# Fitting a nanobody to a DUF1488 protein

A surface where nonpolar and charged side chains lie close together poses a chemical problem: covering the former is favorable, but stripping water from the latter is costly. Our target, a DUF1488 domain-containing protein from Betaproteobacteria, presents such a mixture across strands, loops and helices. All structures and changes in binding here are computed, not measured.

Target sequence: MTIAFPSVEAWDANRGVVAFPADDNGKRVHCAISWEALQDNFDGNDVAPLDCFRANRGAIEAKAESFIRHGRSEPDGSILIRSQDGP

Starting nanobody (VHH): QVQLQESGGGLVAAGGSLRLSCAASGNISDIALTGWYRQAPGKERELVASINLFGSTNYADSVKGRFTISRDNAKNTVYLAMASLKPEDTAVYYCAAITLRDTEEISPRPGYLRYWGQGTQVTVSS

Co-folded model of the target and the binder:
């Protein structure tokens, strides 16, 4: 099982998430981490969401990878990392 | 690098219904938001409805409760179901999209979209 993360990300202010893609064996998986999770788990309280994401990319992508590998997705197949999911 | 093709427009009597389709092709794996926009003669292009990569929707107040945006990922197609149509809905309807590679901020406002279809005319008669 090959999971890769392209180096692109964007802030979605309407939903309060940083969106980022993964490729799971060539299939695109849409991932996100909530602003609350960035604040609570990644020291993001006084940092712009994208800056916080970029500073913690390795850990956030590793968590997204774990969700993909364990089938822990939203009903639409996307990955959403929330505050309760920890660092 | 993203192509969008609208279909489904036409002439309909007030109170009627239409469904618009927007088929996407090209480098579409990173589409972050797709939306429907409309422009009546002499007016600025305005948001009608949008759907992001997570399925979250946004609607103009003037269409809430009457229009529904939806997506079929298997067909790479976004739909706008329009019901209870009014003459003031008469406009050219455009499909538009943006990818994660094109922006750091996802927004449905028209100035944030990069790829646009050619438009499809919707005319609602009295």
């Amino acid at each position: 099982m090959t999971i890769a993360f392209p180096s692109v990300e964007a802030w979605d202010a309407n939903r309060g998430v940083v969106a980022f893609p993964a490729d799971d064996n060539g299939k695109r998986v849409h991932c996100a981490i909530s602003w609350e999770a960035l604040q609570d788990n990644f020291d993001g309280n006084d940092v712009a969401p994208l800056d916080c994401f970029r500073a913690n990319r390795g850990a956030i992508e590793a968590k997204a990878e774990s969700f993909i590998r364990h089938g822990r997705s939203e009903p639409d197949g996307s990955i959403l990392i929330r505050s309760q999911d920890g660092p | 690098q993203v192509q969008l093709q609208e279909s489904g427009g036409g002439l309909v009597a007030a109170g009627g219904s239409l469904r618009l389709s927007c088929a996407a092709s090209g480098n579409i794996s990173d589409i972050a938001l797709t939306g429907w926009y409309r422009q009546a003669p002499g007016k600025e292009r305005e948001l009608v409805a949008s759907i992001n990569l997570f399925g979250s929707t946004n609607y103009a107040d003037s269409v809430k409760g009457r229009f529904t945006i939806s997506r079929d990922n298997a067909k790479n197609t976004v739909y706008l179901a329009m019901a209870s149509l009014k003459p003031e809905d008469t406009a050219v309807y455009y499909c538009a999209a943006i990818t994660l590679r094109d922006t750091e901020e996802i927004s449905p406002r028209p100035g944030y979209l990069r790829y646009w279809g050619q438009g499809t005319q919707v005319t609602v008669s009295s």

Numbering is sequential along each chain and follows no antibody scheme. Each trial mutates the binder and is compared with the incumbent, the best design so far.

## Trial 1: Ile106Trp

Ile106, in CDR3, has no assignable contacts because the starting design cannot be placed reliably on the target. If Ile106Trp goes ahead, the incumbent is predicted to remain the better binder. The variant is equally unplaced, so contacts cannot explain the loss.

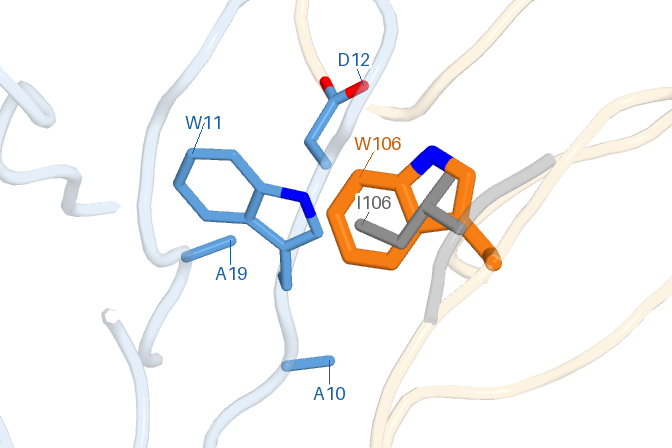
Ile106Trp beside target Ala10, Trp11, Asp12 and Ala19, with the old side chain gray, the new one orange and target residues blue. In every panel, a dashed line is a polar contact in that particular model; some don't hold up in repeat predictions, and the text doesn't count them.

## Trial 2: Glu104Trp

Glu104, another CDR3 residue without known partners, trades its charge for a large aromatic ring. The variant is expected to bind worse. No dependable binding geometry emerges, leaving the reason open.

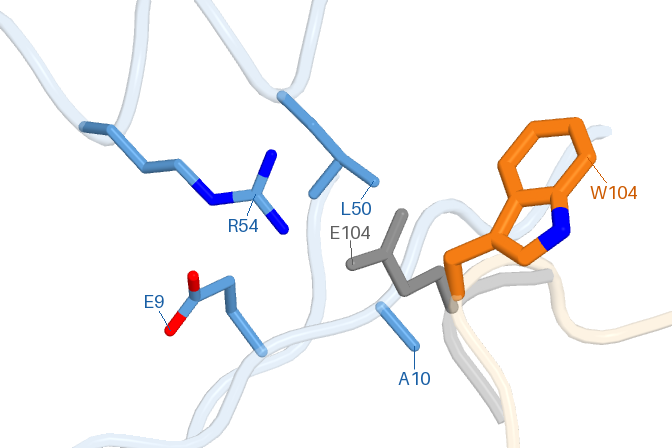
Glu104Trp with target Glu9, Ala10, Leu50 and Arg54.

## Trial 3: Asn58Glu

Asn58 lies in CDR2 of the still unplaced binder. With Asn58Glu introduced, predicted affinity rises, and the variant becomes the incumbent. The complex now has a well-defined arrangement, although Glu58 only grazes target Asn14. So light a touch hardly explains the gain, which may be indirect.

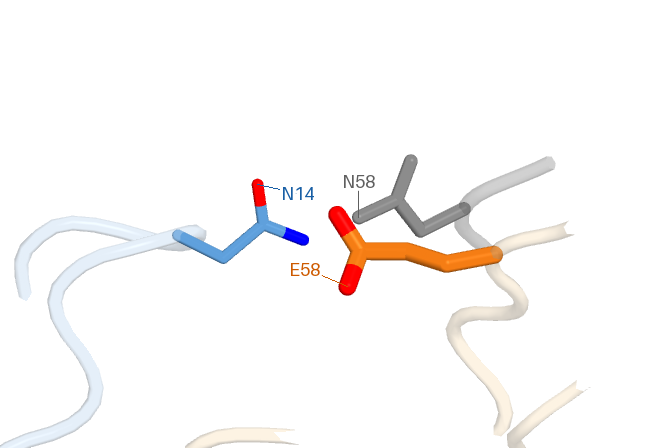
Asn58Glu with target Asn14.

## Trial 4: Phe54Ser

Phe54, in CDR2, rests against target Arg15, Ala19, His30, Cys31, Ala32 and Ser78. If it becomes serine, the incumbent is expected to stay ahead. The variant loses its defined placement, probably because a small polar side chain cannot cover this broad patch.

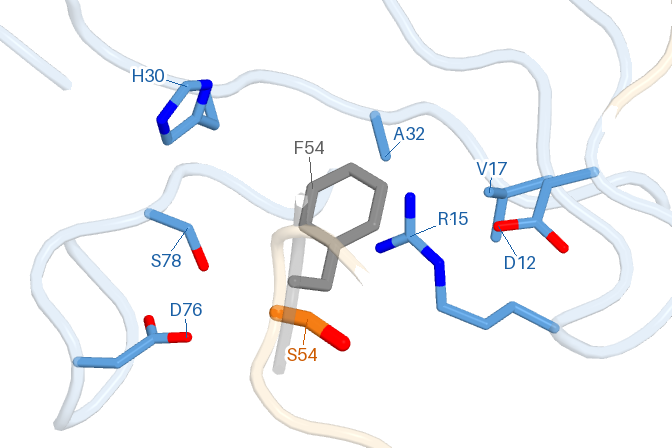
Phe54Ser with target residues including Arg15, His30, Ala32 and Ser78.

## Trial 5: Ile106Gln

In the incumbent, Ile106 lies against target Ala10 and Asp12, and its backbone hydrogen-bonds to that of target Trp11. The Ile106Gln variant is predicted to bind far worse. It has no reliable placement. A flexible amide may be a poor substitute for nonpolar packing beside the paired backbones.

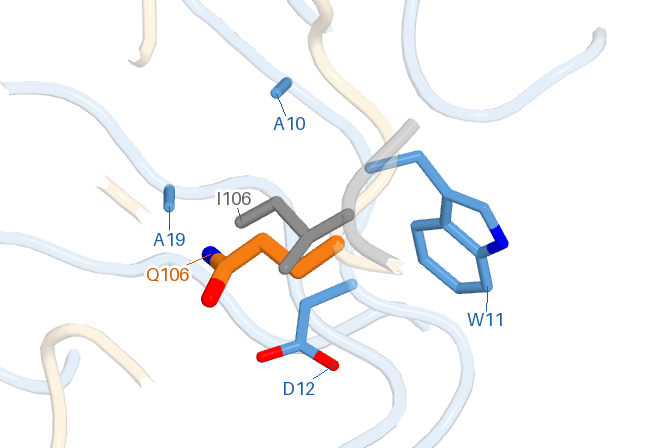
Ile106Gln, laid onto the earlier design's pose, with target Ala10, Trp11, Asp12 and Ala19.

## Trial 6: Ser29Asp

Ser29, in CDR1, makes a backbone hydrogen bond to target Arg28. With Ser29Asp introduced, modelled affinity holds about steady, and serine stays. Aspartate keeps the bond and leans on the arginine, but forms no salt bridge. Neighboring opposite charges do not guarantee a gain.

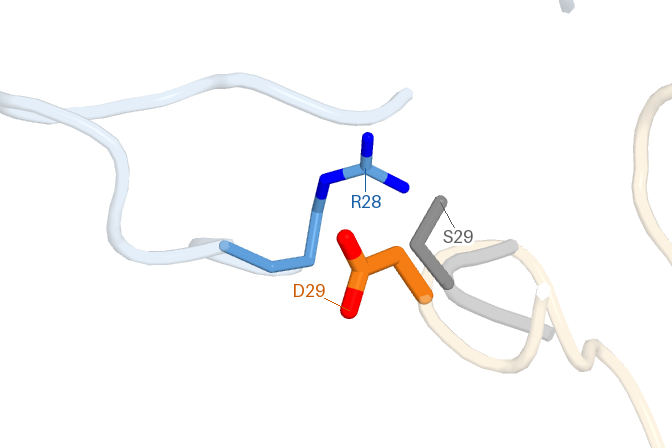
Ser29Asp with target Arg28.

## Trial 7: Ser29Tyr

The same serine, with its backbone bond to target Arg28, now becomes tyrosine. The incumbent is predicted to be by far the better binder. The variant cannot be placed with confidence. Since serine and aspartate both fit, the ring may be too bulky for this loop position.

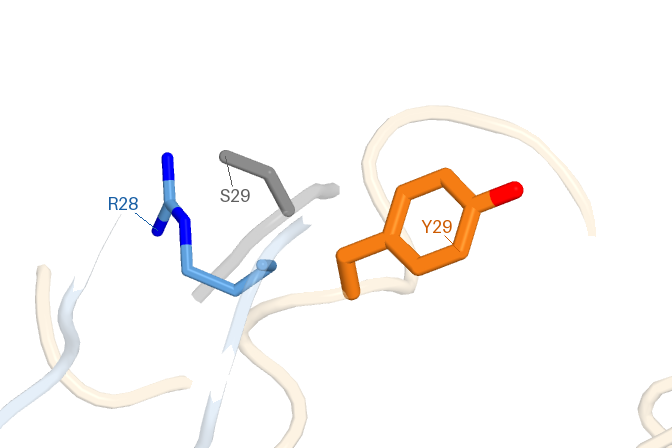
Ser29Tyr with target Arg28.

## Trial 8: Leu100Val and Glu104Tyr

In CDR3, Leu100 contacts target Val8 and Pro21. Glu104 pairs its backbone with target Trp11, rests on target Leu50 and forms a salt bridge with target Arg54. The double mutant is expected to bind much worse. Its placement is uncertain. Valine has less reach and tyrosine cannot make the salt bridge, so either could be responsible.

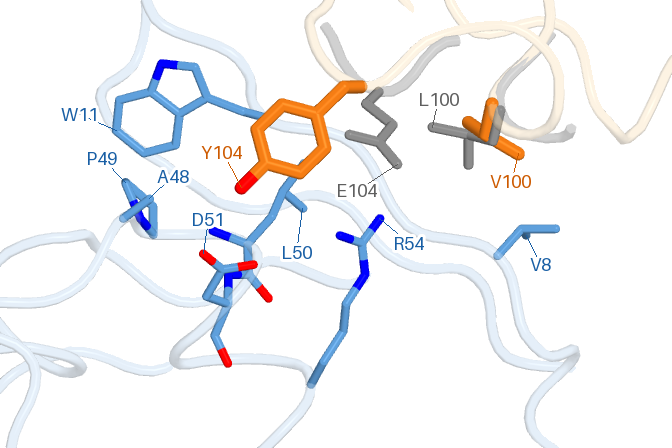
Leu100Val and Glu104Tyr, laid onto the earlier design's pose, with target residues including Val8, Trp11, Leu50 and Arg54.

## Trial 9: Phe54Leu and Glu104Arg

Binder Phe54 covers the patch around target His30, while Glu104 pairs with target Arg54. With both mutations introduced, computed affinity falls sharply. No clear arrangement survives. Leucine lacks the flat ring, and arginine would face a like charge, but their effects cannot be separated.

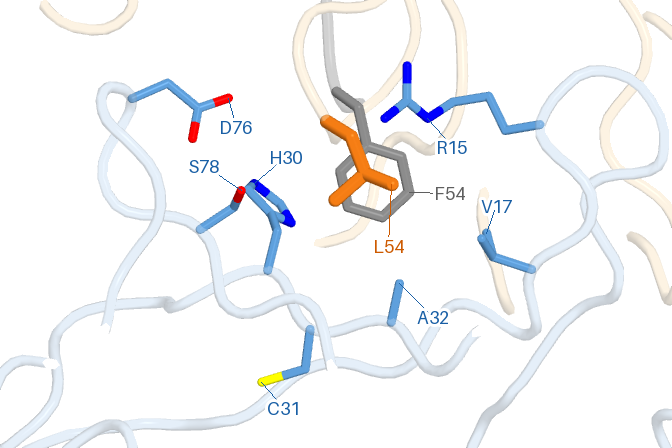
Phe54Leu with target residues including Arg15, His30, Cys31 and Ala32.

## Trial 10: Leu53Gly

Leu53, in CDR2, leans on target His30. If Leu53Gly goes ahead, the incumbent is predicted to remain the stronger binder. The variant's position becomes uncertain, plausibly because glycine both removes that packing and loosens the loop.

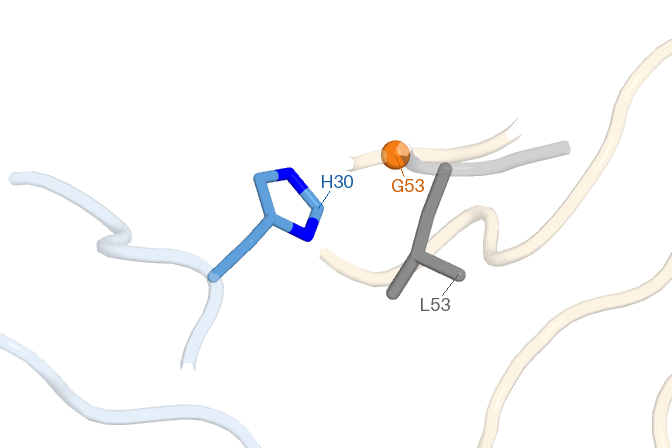
Leu53Gly with target His30.

## Trial 11: Ile98Val

Ile98, in CDR3, has no persistent contact with the target. The Ile98Val variant is predicted to bind better and becomes the incumbent. Valine makes no lasting contact either, so the interface offers no explanation. Removing a carbon might help the loop settle.

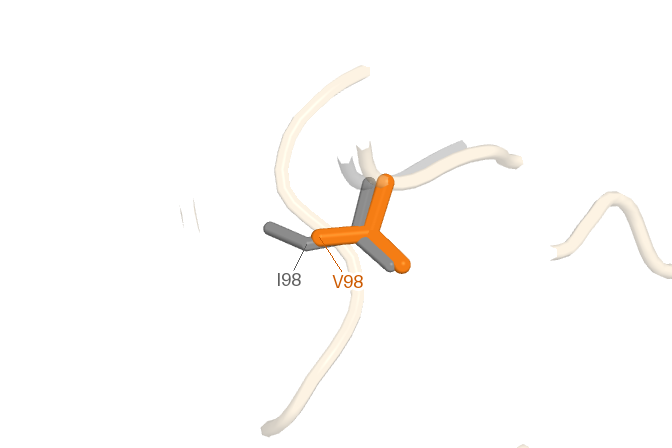
Ile98Val, with no target residue close enough to draw.

## Trial 12: Asn52Tyr and Ile106Val

Asn52, in CDR2, hydrogen-bonds to target Asp12, while Ile106 lies along target Ala10 to Asp12. With Asn52Tyr and Ile106Val introduced, predicted affinity drops steeply. The complex is no longer well defined. Tyrosine may disrupt the bond, or valine may pack too sparsely; the trial cannot distinguish these.

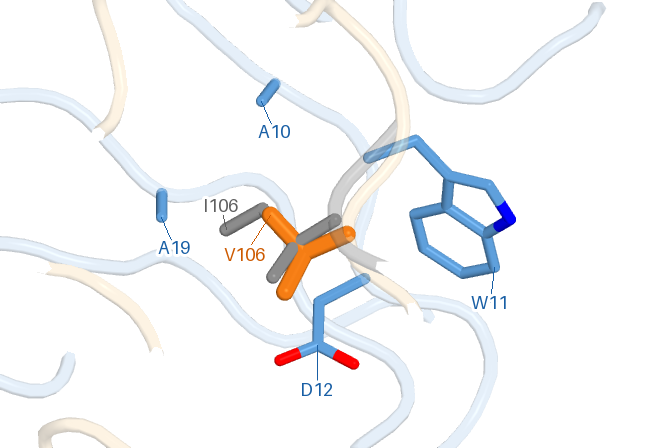
Ile106Val with target Ala10, Trp11, Asp12 and Ala19.

## Trial 13: Tyr112Phe

Tyr112, in CDR3, has no regular partner on the target. If it becomes phenylalanine, the incumbent is expected to be roughly matched, so tyrosine stays. The new ring also lacks a partner, and the hydroxyl seems dispensable.

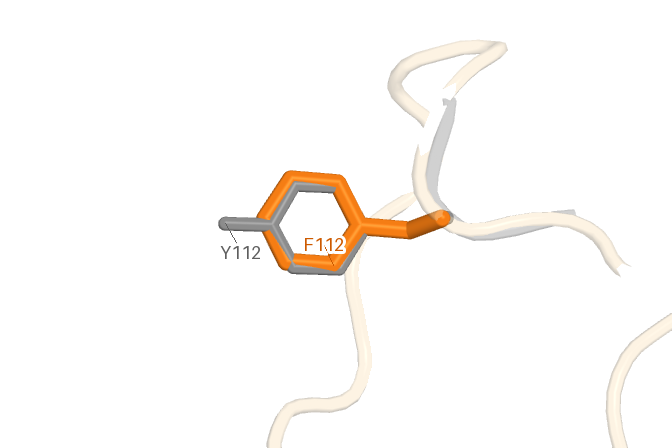
Tyr112Phe, with no target residue close enough to draw.

## Trial 14: Ile28Thr

Binder Ile28, in CDR1, makes no sustained contact with the target. The Ile28Thr variant is predicted to bind far better and takes over as incumbent. Threonine makes none either, so contacts do not account for the gain. A smaller, polar residue may favor a loop shape that presents its neighbors to target Arg28.

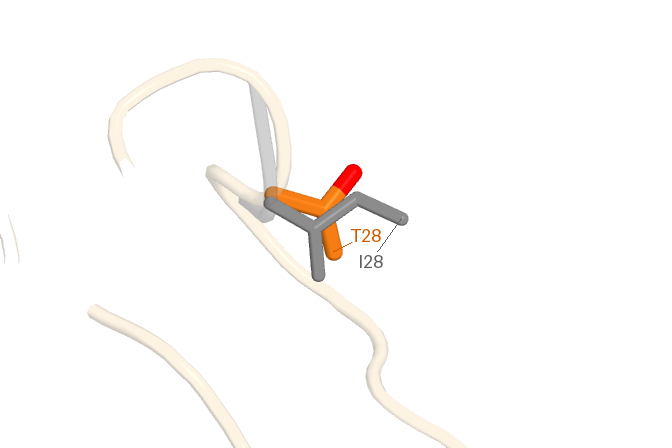
Ile28Thr, with no target residue close enough to draw.

## Trial 15: Glu105Ser

Glu105, in CDR3, rests against target Trp11. With Glu105Ser introduced, modelled affinity is about unchanged, and glutamate stays. Serine only brushes target Ala10 and Trp11, suggesting that neither the charge nor the longer side chain contributes much.

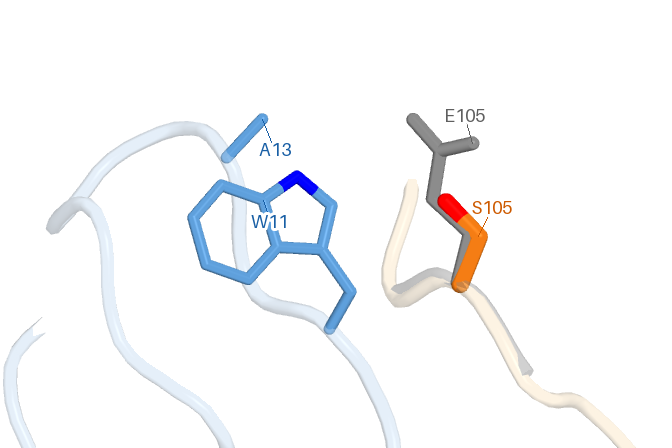
Glu105Ser with target Trp11 and Ala13.

## Trial 16: Phe54Trp and Ile106Tyr

Binder Phe54 covers the patch around target His30, and Ile106 lies along target Ala10 to Asp12. If both mutations go ahead, the incumbent is predicted to be outperformed, so both are carried forward.

Trp54 keeps the old packing and adds a hydrogen bond to target Asp12. Tyr106 retains the backbone pairing, extends its packing to target Trp11 and Ala19, and also hydrogen-bonds to that aspartate, while binder Asn52 loses its bond to it. Aromatic rings bearing donors plausibly suit a carboxylate amid nonpolar surface, though this trial alone credits neither mutation.

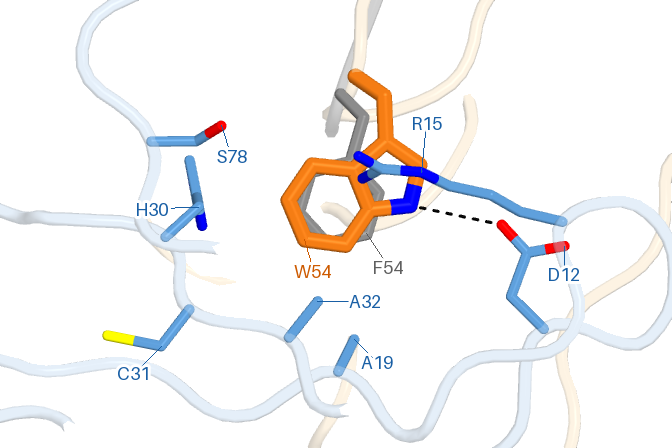
Phe54Trp with target residues including Asp12, Arg15, Ala19 and His30.

## Trial 17: Trp54Phe

Binder Trp54, which covers the patch and bonds to target Asp12, reverts to phenylalanine while Tyr106 remains. The variant is expected to bind much worse, so tryptophan stays.

Phenylalanine touches the same patch but cannot make the hydrogen bond. Binder Asn52 regains its bond to target Asp12, and binder Pro108 now meets target Asn14, yet these apparently fail to compensate. This isolates the value of Trp54 alongside Tyr106, probably through its indole NH and larger ring. It also suggests that Tyr106 is no improvement by itself.

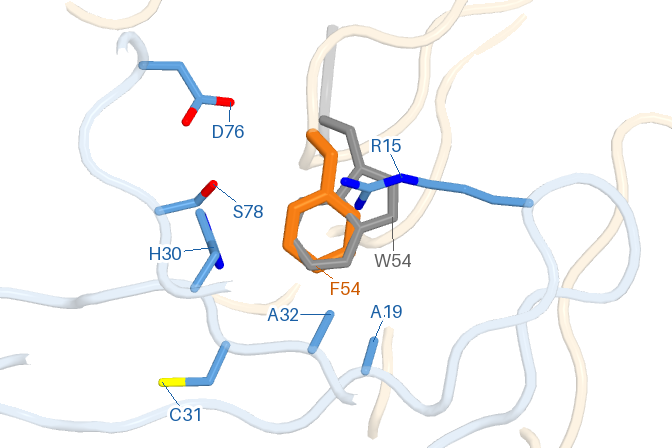
Trp54Phe with target residues including Arg15, Ala19, His30 and Ala32.

## The final design

The overall best comes from trial 16 and carries Ile28Thr, Phe54Trp, Asn58Glu, Ile98Val and Ile106Tyr. It has a confidently modelled interface and is predicted to bind far better than the start.

Final sequence: QVQLQESGGGLVAAGGSLRLSCAASGNTSDIALTGWYRQAPGKERELVASINLWGSTEYADSVKGRFTISRDNAKNTVYLAMASLKPEDTAVYYCAAVTLRDTEEYSPRPGYLRYWGQGTQVTVSS

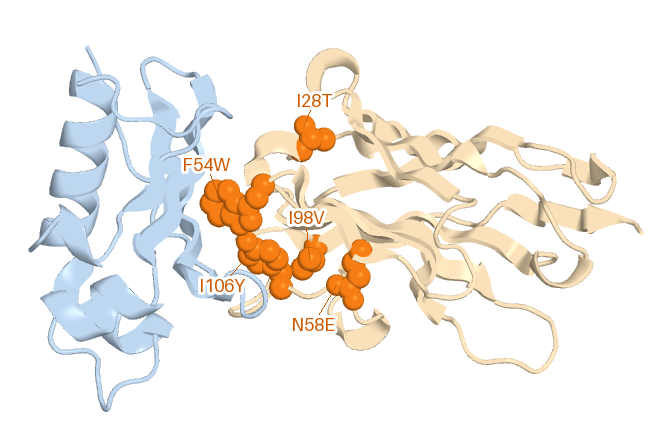
The whole final complex, with the target pale blue, the binder pale orange and side chains that differ from the start as orange spheres.

## What this target wants

The predictions favor tryptophan at binder position 54, covering the patch around target His30 and donating a hydrogen bond to target Asp12. Tyr106 shares that aspartate, but is supported only in combination with the tryptophan. Binder Leu53 adds nonpolar packing on target His30.

In CDR3, the favored design pairs the backbones of Glu104 and Tyr106 with target Trp11. It keeps an acid at 104 for target Arg54 and leucine at 100 for target Val8 and Pro21, although neither was tested alone in a well-defined complex. In CDR1, a small residue at 29 and the salt bridge from binder Asp30 engage target Arg28.

At or beyond the edge of the interface, the predictions prefer binder Thr28, Glu58 and Val98 for reasons the contacts do not reveal, and tolerate Ser105 and Phe112. They argue against a bulky ring at binder position 29, glycine at 53, a smaller side chain at 54, glutamine at 106 and giving up the acid at 104.